# Minibinder designs against a bacterial cupin domain

The target was a bacterial protein annotated as containing an (S)-ureidoglycine aminohydrolase cupin domain. Its binding site spanned several β-strands and the loops and helical turns beside them. Nothing was measured in a laboratory: every structure was modelled, and every effect was judged from the computed interface.

Target sequence: MSDSTPAIRLERDLSPARRAELGVEGWPLWKDAVGSRTLTVDAAEHSYLLDGSVTLTPEGGAPVTAARGDLVVIPAGACRWEVHAAVRRHYRSEALTPACCIL

Starting 94-residue minibinder: GNFFDASALKYDEKKKSYSLRAEDGKGRPITVEARLLEHPDKDHYYYMIEANVGDNTFRESPLRIPKSASRAEIERRILRRIRRLLRRVRRALQ

This is the structural model for those sequences.
């Protein structure tokens, strides 16, 4: 039976070619300090980790730990963040159209 | 409904961020920050806007503002988005 609950999608250790295909270097940069919080987002977010480590637990779902080089997709809604080492990341909200697509 | 007593919007030049403080209807303190994102789109500012209440963070999708906008227009658009975010916080916490 497929999982119908929200889930974190994880793609580990993206190659340079995969990063170029997704265009991650064109996504805004963000930082997350060490600590824990519940983050609620209004649209799914994609994050490529440049540094740090975080465990992400979506409401009702299983935890996923991501680190440098990993891409995660966090579904809309509440997600517990446990940042173990300060995170630097490129991120993109699915509510935003990339600049290249607008043209 | 719940009233949000909100401070005036403050600007921190070092962080390039706007912020304010508010309270929910139960007196819980809410901090709100609109932080400027680094983005390759040279024609727009992108602001990530978050509200924090205890260890809960509510994030809006980034606000995109043309760089041609005046400072006053930027502040008005940030305040409008913050008011929308605070309504979501009120609904979620009640």
């Amino acid at each position: 039976m497929s999982d119908s609950t929200p889930a974190i999608r994880l793609e580990r250790d993206l190659s340079p070619a995969r990063r170029a295909e997704l265009g991650v270097e064109g996504w805004p940069l963000w930082k997350d300090a060490v600590g824990s919080r519940t983050l609620t987002v209004d649209a799914a977010e994609h994050s490529y980790l440049l540094d740090g480590s975080v465990t992400l637990t979506p409401e009702g779902g299983a935890p996923v730990t991501a680190a440098r080089g990993d891409l995660v997709v966090i579904p809309a809604g509440a997600c517990r963040w446990e940042v173990h080492a300060a995170v630097r990341r490129h991120y993109r909200s699915e509510a935003l159209t990339p600049a290249c697509c607008i043209l | 409904g719940n009233f949000f007593d909100a401070s005036a919007l403050k600007y921190d030049e070092k962080k390039k961020s706007y912020s304010l403080r508010a309270e929910d209807g139960k007196g819980r303190p809410i901090t709100v920050e609109a932080r400027l994102l680094e983005h390759p789109d040279k024609d727009h500012y992108y602001y990530m806007i978050e509200a924090n209440v205890g260890d809960n963070t509510f994030r809006e999708s980034p606000l995109r503002i043309p760089k041609s906008a005046s400072r006053a227009e930027i502040e008005r658009r940030i305040l409008r988005r913050i008011r929308r975010l605070l309504r979501r916080v009120r609904r979620a916490l009640q």

In the starting model, the binder's fifth strand (T57 to R59) paired with the target's backbone at T38 and T40. Nearby binder side chains covered the target's nonpolar P28, W30, Y91 and L96, while others faced its charged R37, D42, E45 and R80. Each new design was made from, and compared with, the best one so far, called the working design. All replacements were in the binder.

## The third strand and its loop

The first design combined R35W in the third strand with L37M in the following loop, and the pair was predicted to be tolerated. Tryptophan lay against the target's W30, as arginine had. Methionine kept leucine's contacts with target P28 and Y91 but not with W30. The added aromatic surface brought no net gain in this pairing, and the starting sequence remained the working design.

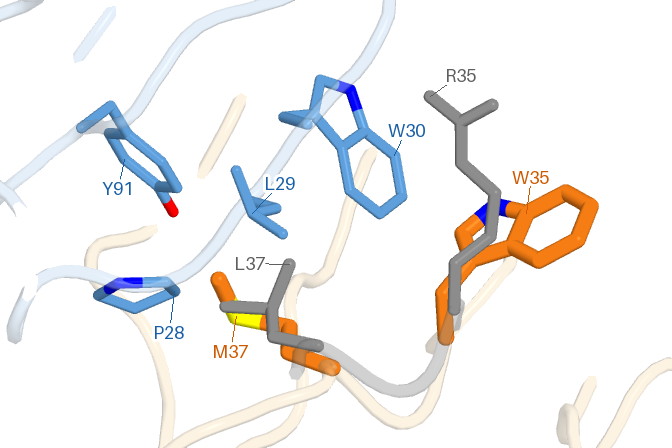
R35W and L37M near target P28, W30 and Y91, with old side chains in gray, new ones in orange and target residues in blue. Dashes in these pictures mark polar contacts in a single prediction; only those that persist from model to model count as bonds in the text.

With L37I, predicted binding was about the same. Isoleucine still touched the target's P28 and W30, although it no longer reached Y91. This patch seemed to accept nonpolar side chains of different shapes, and leucine stayed.

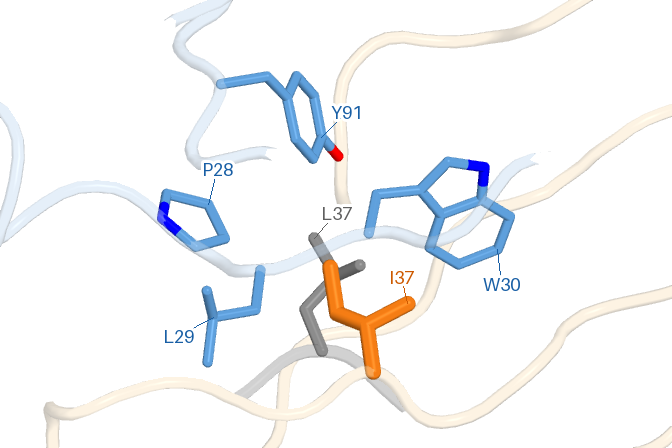
L37I beside target P28, L29, W30 and Y91.

P40N, further along the loop, was predicted to bind more tightly. Proline had rested against the target's G26, whereas asparagine found no lasting partner. Elsewhere, binder P62 gained contact with target S93, and binder S61 lost its hydrogen bond to that residue. These shifts did not clearly explain the gain, though removing proline's backbone constraint may have let the loop settle differently. P40N entered the working design.

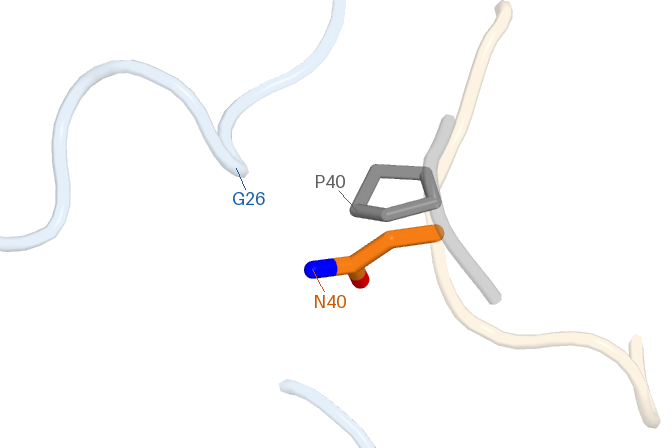
P40N next to target G26.

## Around the target's D42 and the nonpolar patch

The design carrying E50I in the fourth strand and R88S in the helix was predicted to bind more weakly. Binder E50 had only grazed the target's R37, and isoleucine only grazed W30. Binder R88 had formed a salt bridge with target D42, which serine could not replace, and binder T57 also lost its hydrogen bond to target R37. The missing salt bridge was a plausible cause, but neither replacement was tried alone. Both were dropped.

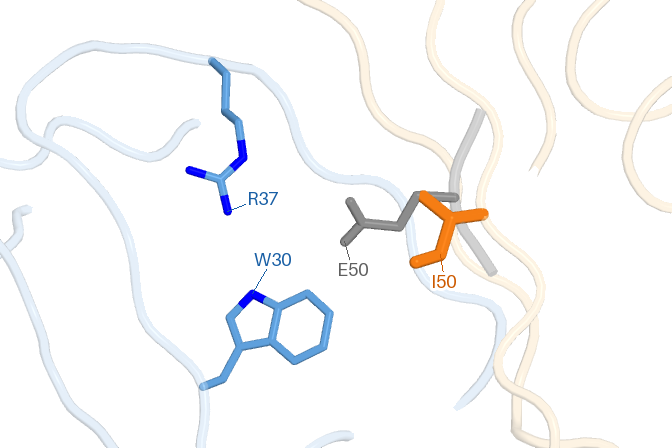
E50I between target W30 and R37.

R84V, also in the helix, left predicted binding essentially unchanged. Arginine had been at the fringe of the target's D42, and valine made no persistent contact. So marginal an interaction probably contributed little, and the working design stood.

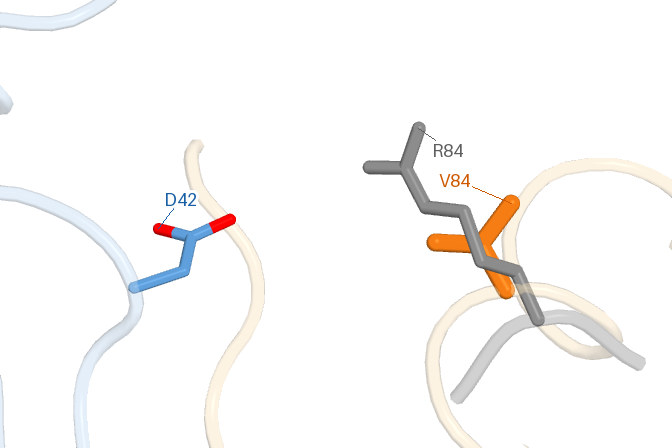
R84V near target D42.

In the sixth strand, R64L was predicted to be tolerated. Both side chains leaned on the target's L96, which suggested that arginine was using its hydrocarbon stem there and that leucine could stand in for it. Arginine was retained.

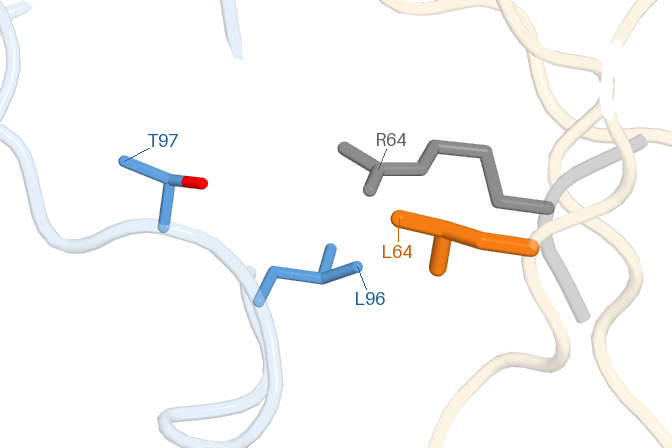
R64L alongside target L96 and T97.

M48Q, in the fourth strand, made little computed difference. Glutamine preserved methionine's contact with the target's W30 and added a hydrogen bond to Y91. That bond may have just repaid the cost of placing a polar amide against an aromatic surface. The replacement was not adopted.

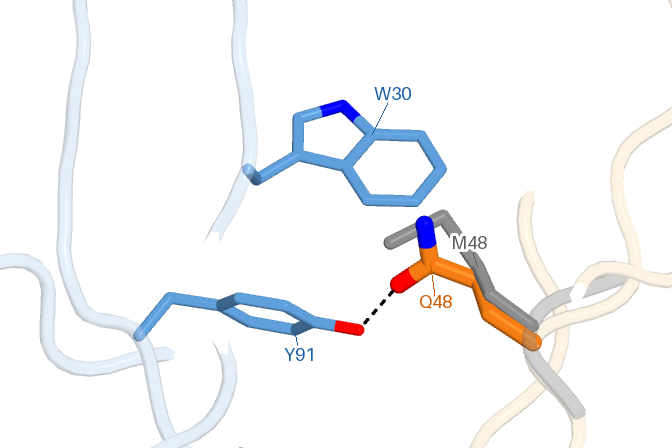
M48Q facing target W30 and Y91.

With R35T, predicted binding was stronger. Threonine touched the target's W30 just as arginine had, so the contacts alone did not explain the result. A small, β-branched residue may have suited the strand better than the long arginine or the bulky tryptophan tried earlier. The working design now carried R35T and P40N.

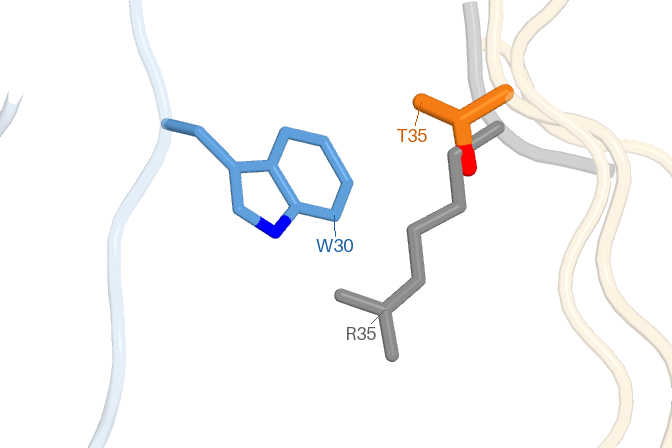
R35T against target W30.

## The paired strand and its flanks

R59Q, in the fifth strand, was computed to be neutral. Arginine had formed a salt bridge with the target's E45 while sitting near its like-charged R37 and R89. Glutamine gave up both attraction and repulsion, which may have cancelled, and kept the backbone bond to target T40 and the contacts with L39 and V41. Binder E38 also engaged target L29, and binder E50 paired with target R37. Arginine stayed at position 59.

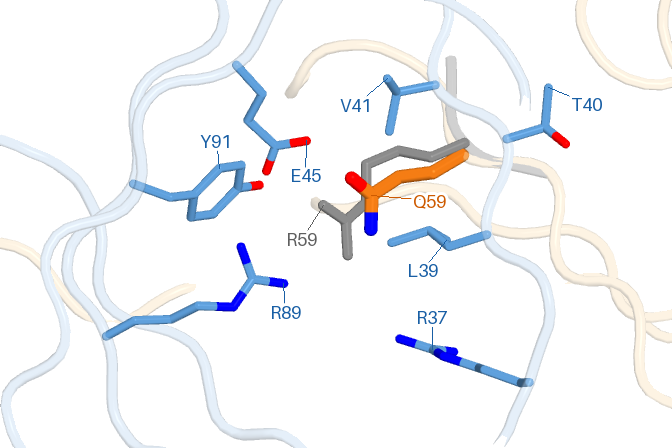
R59Q among target R37, L39, T40, V41, E45 and R89.

Together, D55N in the loop before that strand and F58L within it were computed to be unfavorable. Asparagine kept the backbone hydrogen bond to the target's T38 but lost aspartate's salt bridge with R80. Leucine only brushed target T40, which the larger phenylalanine ring had covered. Either loss could have mattered, and the pair was set aside.

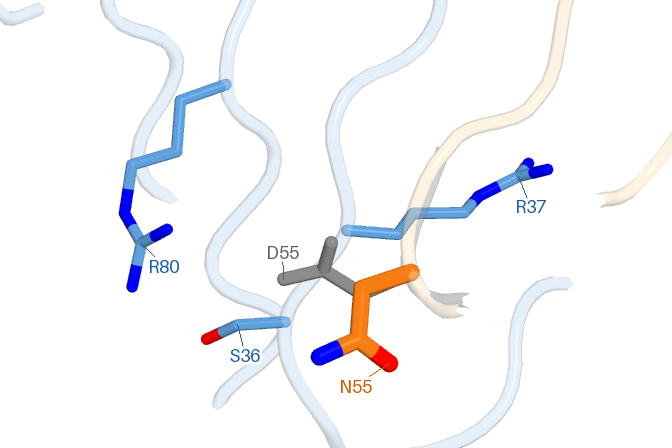
D55N near target S36, R37 and R80.

E60R, just past the strand, was predicted to be damaging. On paper the chemistry looked better: a glutamate close to the target's acidic D42 became an arginine that formed a salt bridge with it, and binder E50 gained a bridge to target R37. However, binder S61 lost a hydrogen bond to D42. Arginine may have disturbed the local arrangement, but the contacts gave no firm explanation. Glutamate was kept.

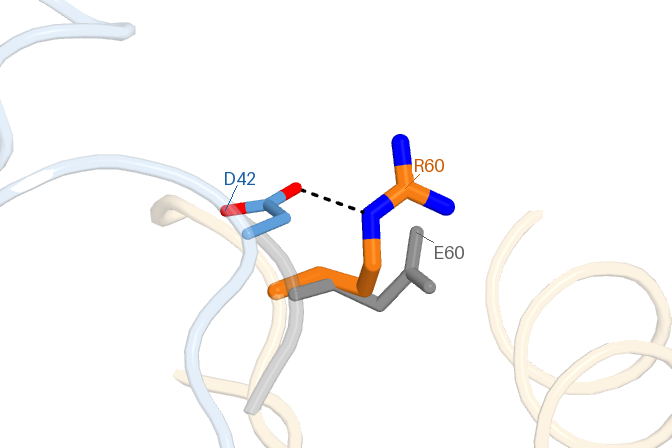
E60R beside target D42.

Combining M48Q with R59E made predicted binding much weaker. The model could not place this binder reliably, so its new contacts were unknown. Methionine had lain against the target's W30 and Y91, and arginine had paired with its E45. Since glutamine had been tolerated at each position separately, a negative charge near E45 was the likeliest culprit, although the two replacements may have compounded each other. Neither was carried forward.

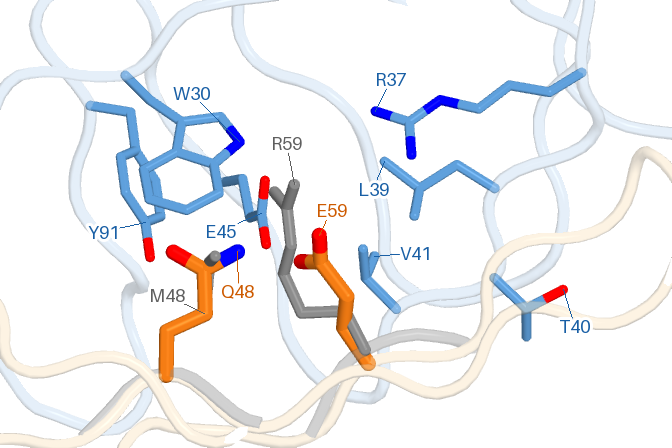
M48Q and R59E laid onto the earlier design's pose, near target W30, R37, E45 and Y91.

## The loops and the sixth strand

The design with L37K and D55N was predicted to bind far more weakly. Lysine touched the target's W30 but lost leucine's contacts with P28 and Y91, while asparagine again gave up the salt bridge with target R80. A charge on the nonpolar patch may have been costly, given that isoleucine and methionine had been accepted there, though L37K was never tried alone. The working design did not change.

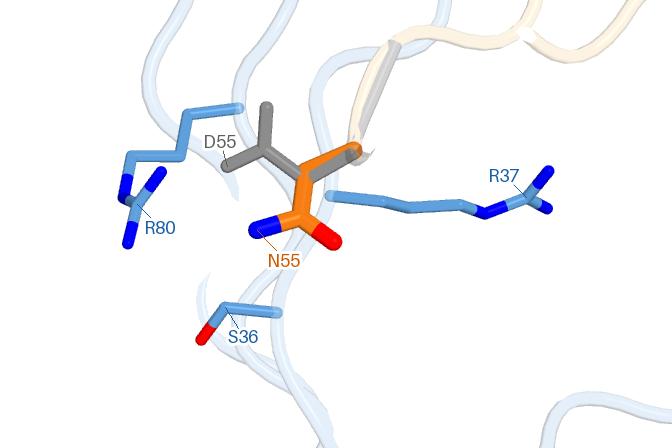
D55N with target S36, R37 and R80.

L37M paired with S61P, in the loop after the fifth strand, was computed to be favorable. Methionine reached the target's W30 as well as P28 and Y91. Proline exchanged serine's hydrogen bonding to target D42 for contact with A95. In addition, binder E38 made backbone and packing contacts with target L29, and binder N40 hydrogen-bonded to the backbone of target E25. Fuller nonpolar coverage and a stiffer loop could both have helped, so neither replacement could take sole credit. Both joined the working design.

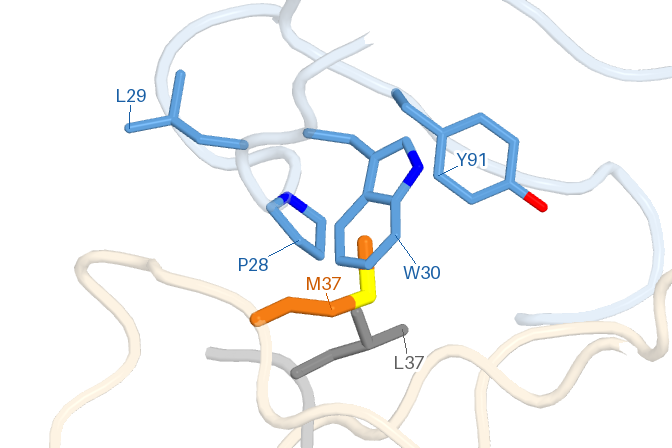
L37M over target P28, L29, W30 and Y91.

After R64A, predicted binding was weaker. In the working design, arginine now lay along the target's L96 and I102 and hydrogen-bonded to the backbone of T97, and alanine kept none of this. Binder N40 also lost its bond to target E25, while binder H39 gained one to the backbone of target G26. Taken with the earlier tolerance of leucine, this suggested that position 64 needed enough length to reach L96. Arginine remained.

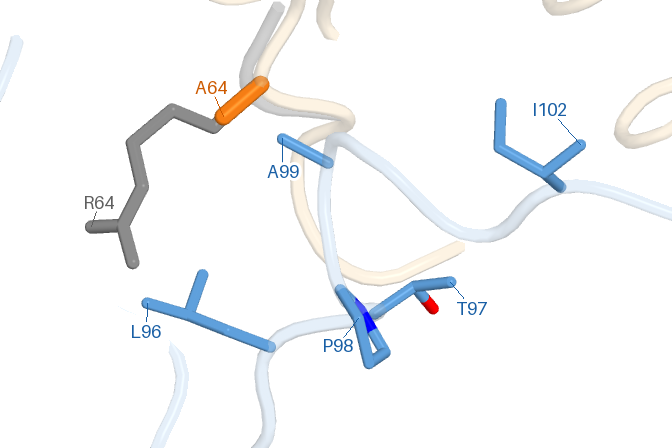
R64A near target L96, T97 and I102.

## The helix and the strand pairing

E73V had no appreciable effect on predicted binding. Neither side chain at this helix position made a sustained contact with the target, which probably explained the indifference. It was not kept.

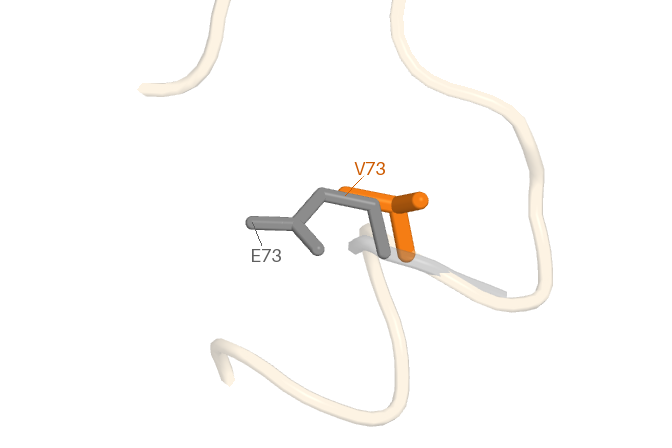
E73V, with no target residue close enough to be drawn.

T57V with R59Q was predicted to be tolerated. Valine, similar in shape to threonine but without a hydroxyl, lost the hydrogen bond to the target's R37 while still lying against R37 and L39. Glutamine shed arginine's charge interactions and its contact with target V41, and binder E50 lost its salt bridge to target R37. The backbone bonds to target T38 and T40 survived, and apparently mattered more. The working design was left as it was.

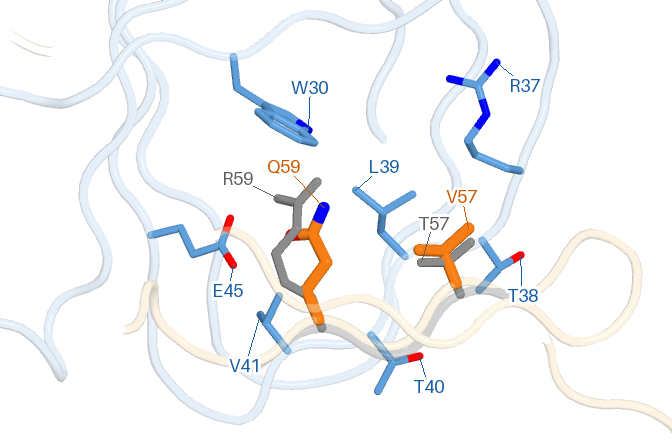
T57V and R59Q along target R37, T38, L39, T40 and E45.

For D55Q, predicted binding was about level. Glutamine kept the backbone bond to the target's T38 and lost the salt bridge with R80. That bridge therefore seemed dispensable, which shifted suspicion in the D55N designs toward F58L and L37K, although asparagine itself might have fitted poorly. Aspartate stayed.

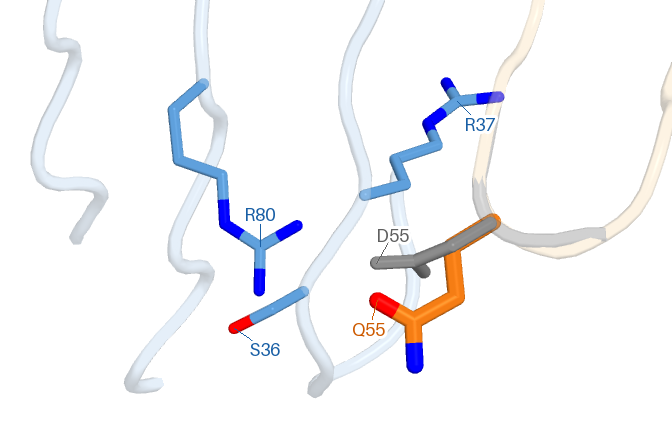
D55Q near target S36, R37 and R80.

T57V with I65V was likewise computed to be neutral. Valine at 57 again preserved the packing and backbone pairing without the hydrogen bond to the target's R37, and binder E50 and R59 no longer interacted with that arginine. Position 65, in the sixth strand, made no regular target contact with either side chain. Polar contacts to R37 again appeared optional, and neither replacement was adopted.

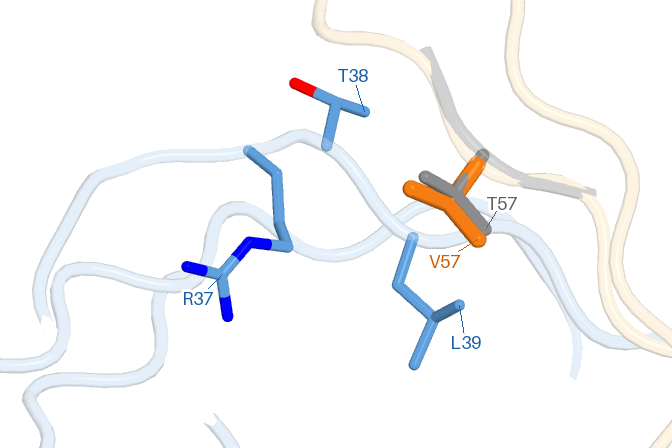
T57V against target R37, T38 and L39.

## The interface as a whole

The best design carried R35T, L37M, P40N and S61P. It was predicted to bind far more tightly than the starting design, with a confidently modelled interface.

Its sequence: GNFFDASALKYDEKKKSYSLRAEDGKGRPITVEATLMEHNDKDHYYYMIEANVGDNTFREPPLRIPKSASRAEIERRILRRIRRLLRRVRRALQ

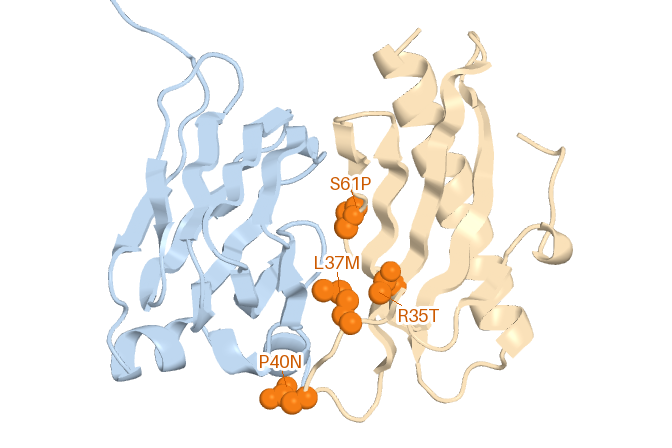
The final complex, with the target in pale blue, the binder in pale orange and the side chains that differ from the start as orange spheres.

The predictions favored a binder that paired its backbone at positions 55 to 59 with the target's T38 and T40 and covered the patch formed by target P28, W30 and Y91. On the binder, that patch suited a small threonine at 35, a nonpolar residue such as methionine at 37, and methionine or glutamine at 48. Asparagine was preferred to proline at 40, and proline at 61 did well alongside methionine at 37. Position 64 needed a side chain long enough to reach target L96, while 57 accepted threonine or valine and 59 accepted arginine or glutamine.

The computed results argued against alanine at binder position 64 and arginine at 60. Less certainly, because the evidence came from paired replacements, they argued against lysine at 37, glutamate at 59, and giving up the binder's F58 or R88. Charge pairing alone was a poor guide: the salt bridges to target R37, E45 and R80 could each be lost at little predicted cost, and a new one to target D42 came with weaker predicted binding.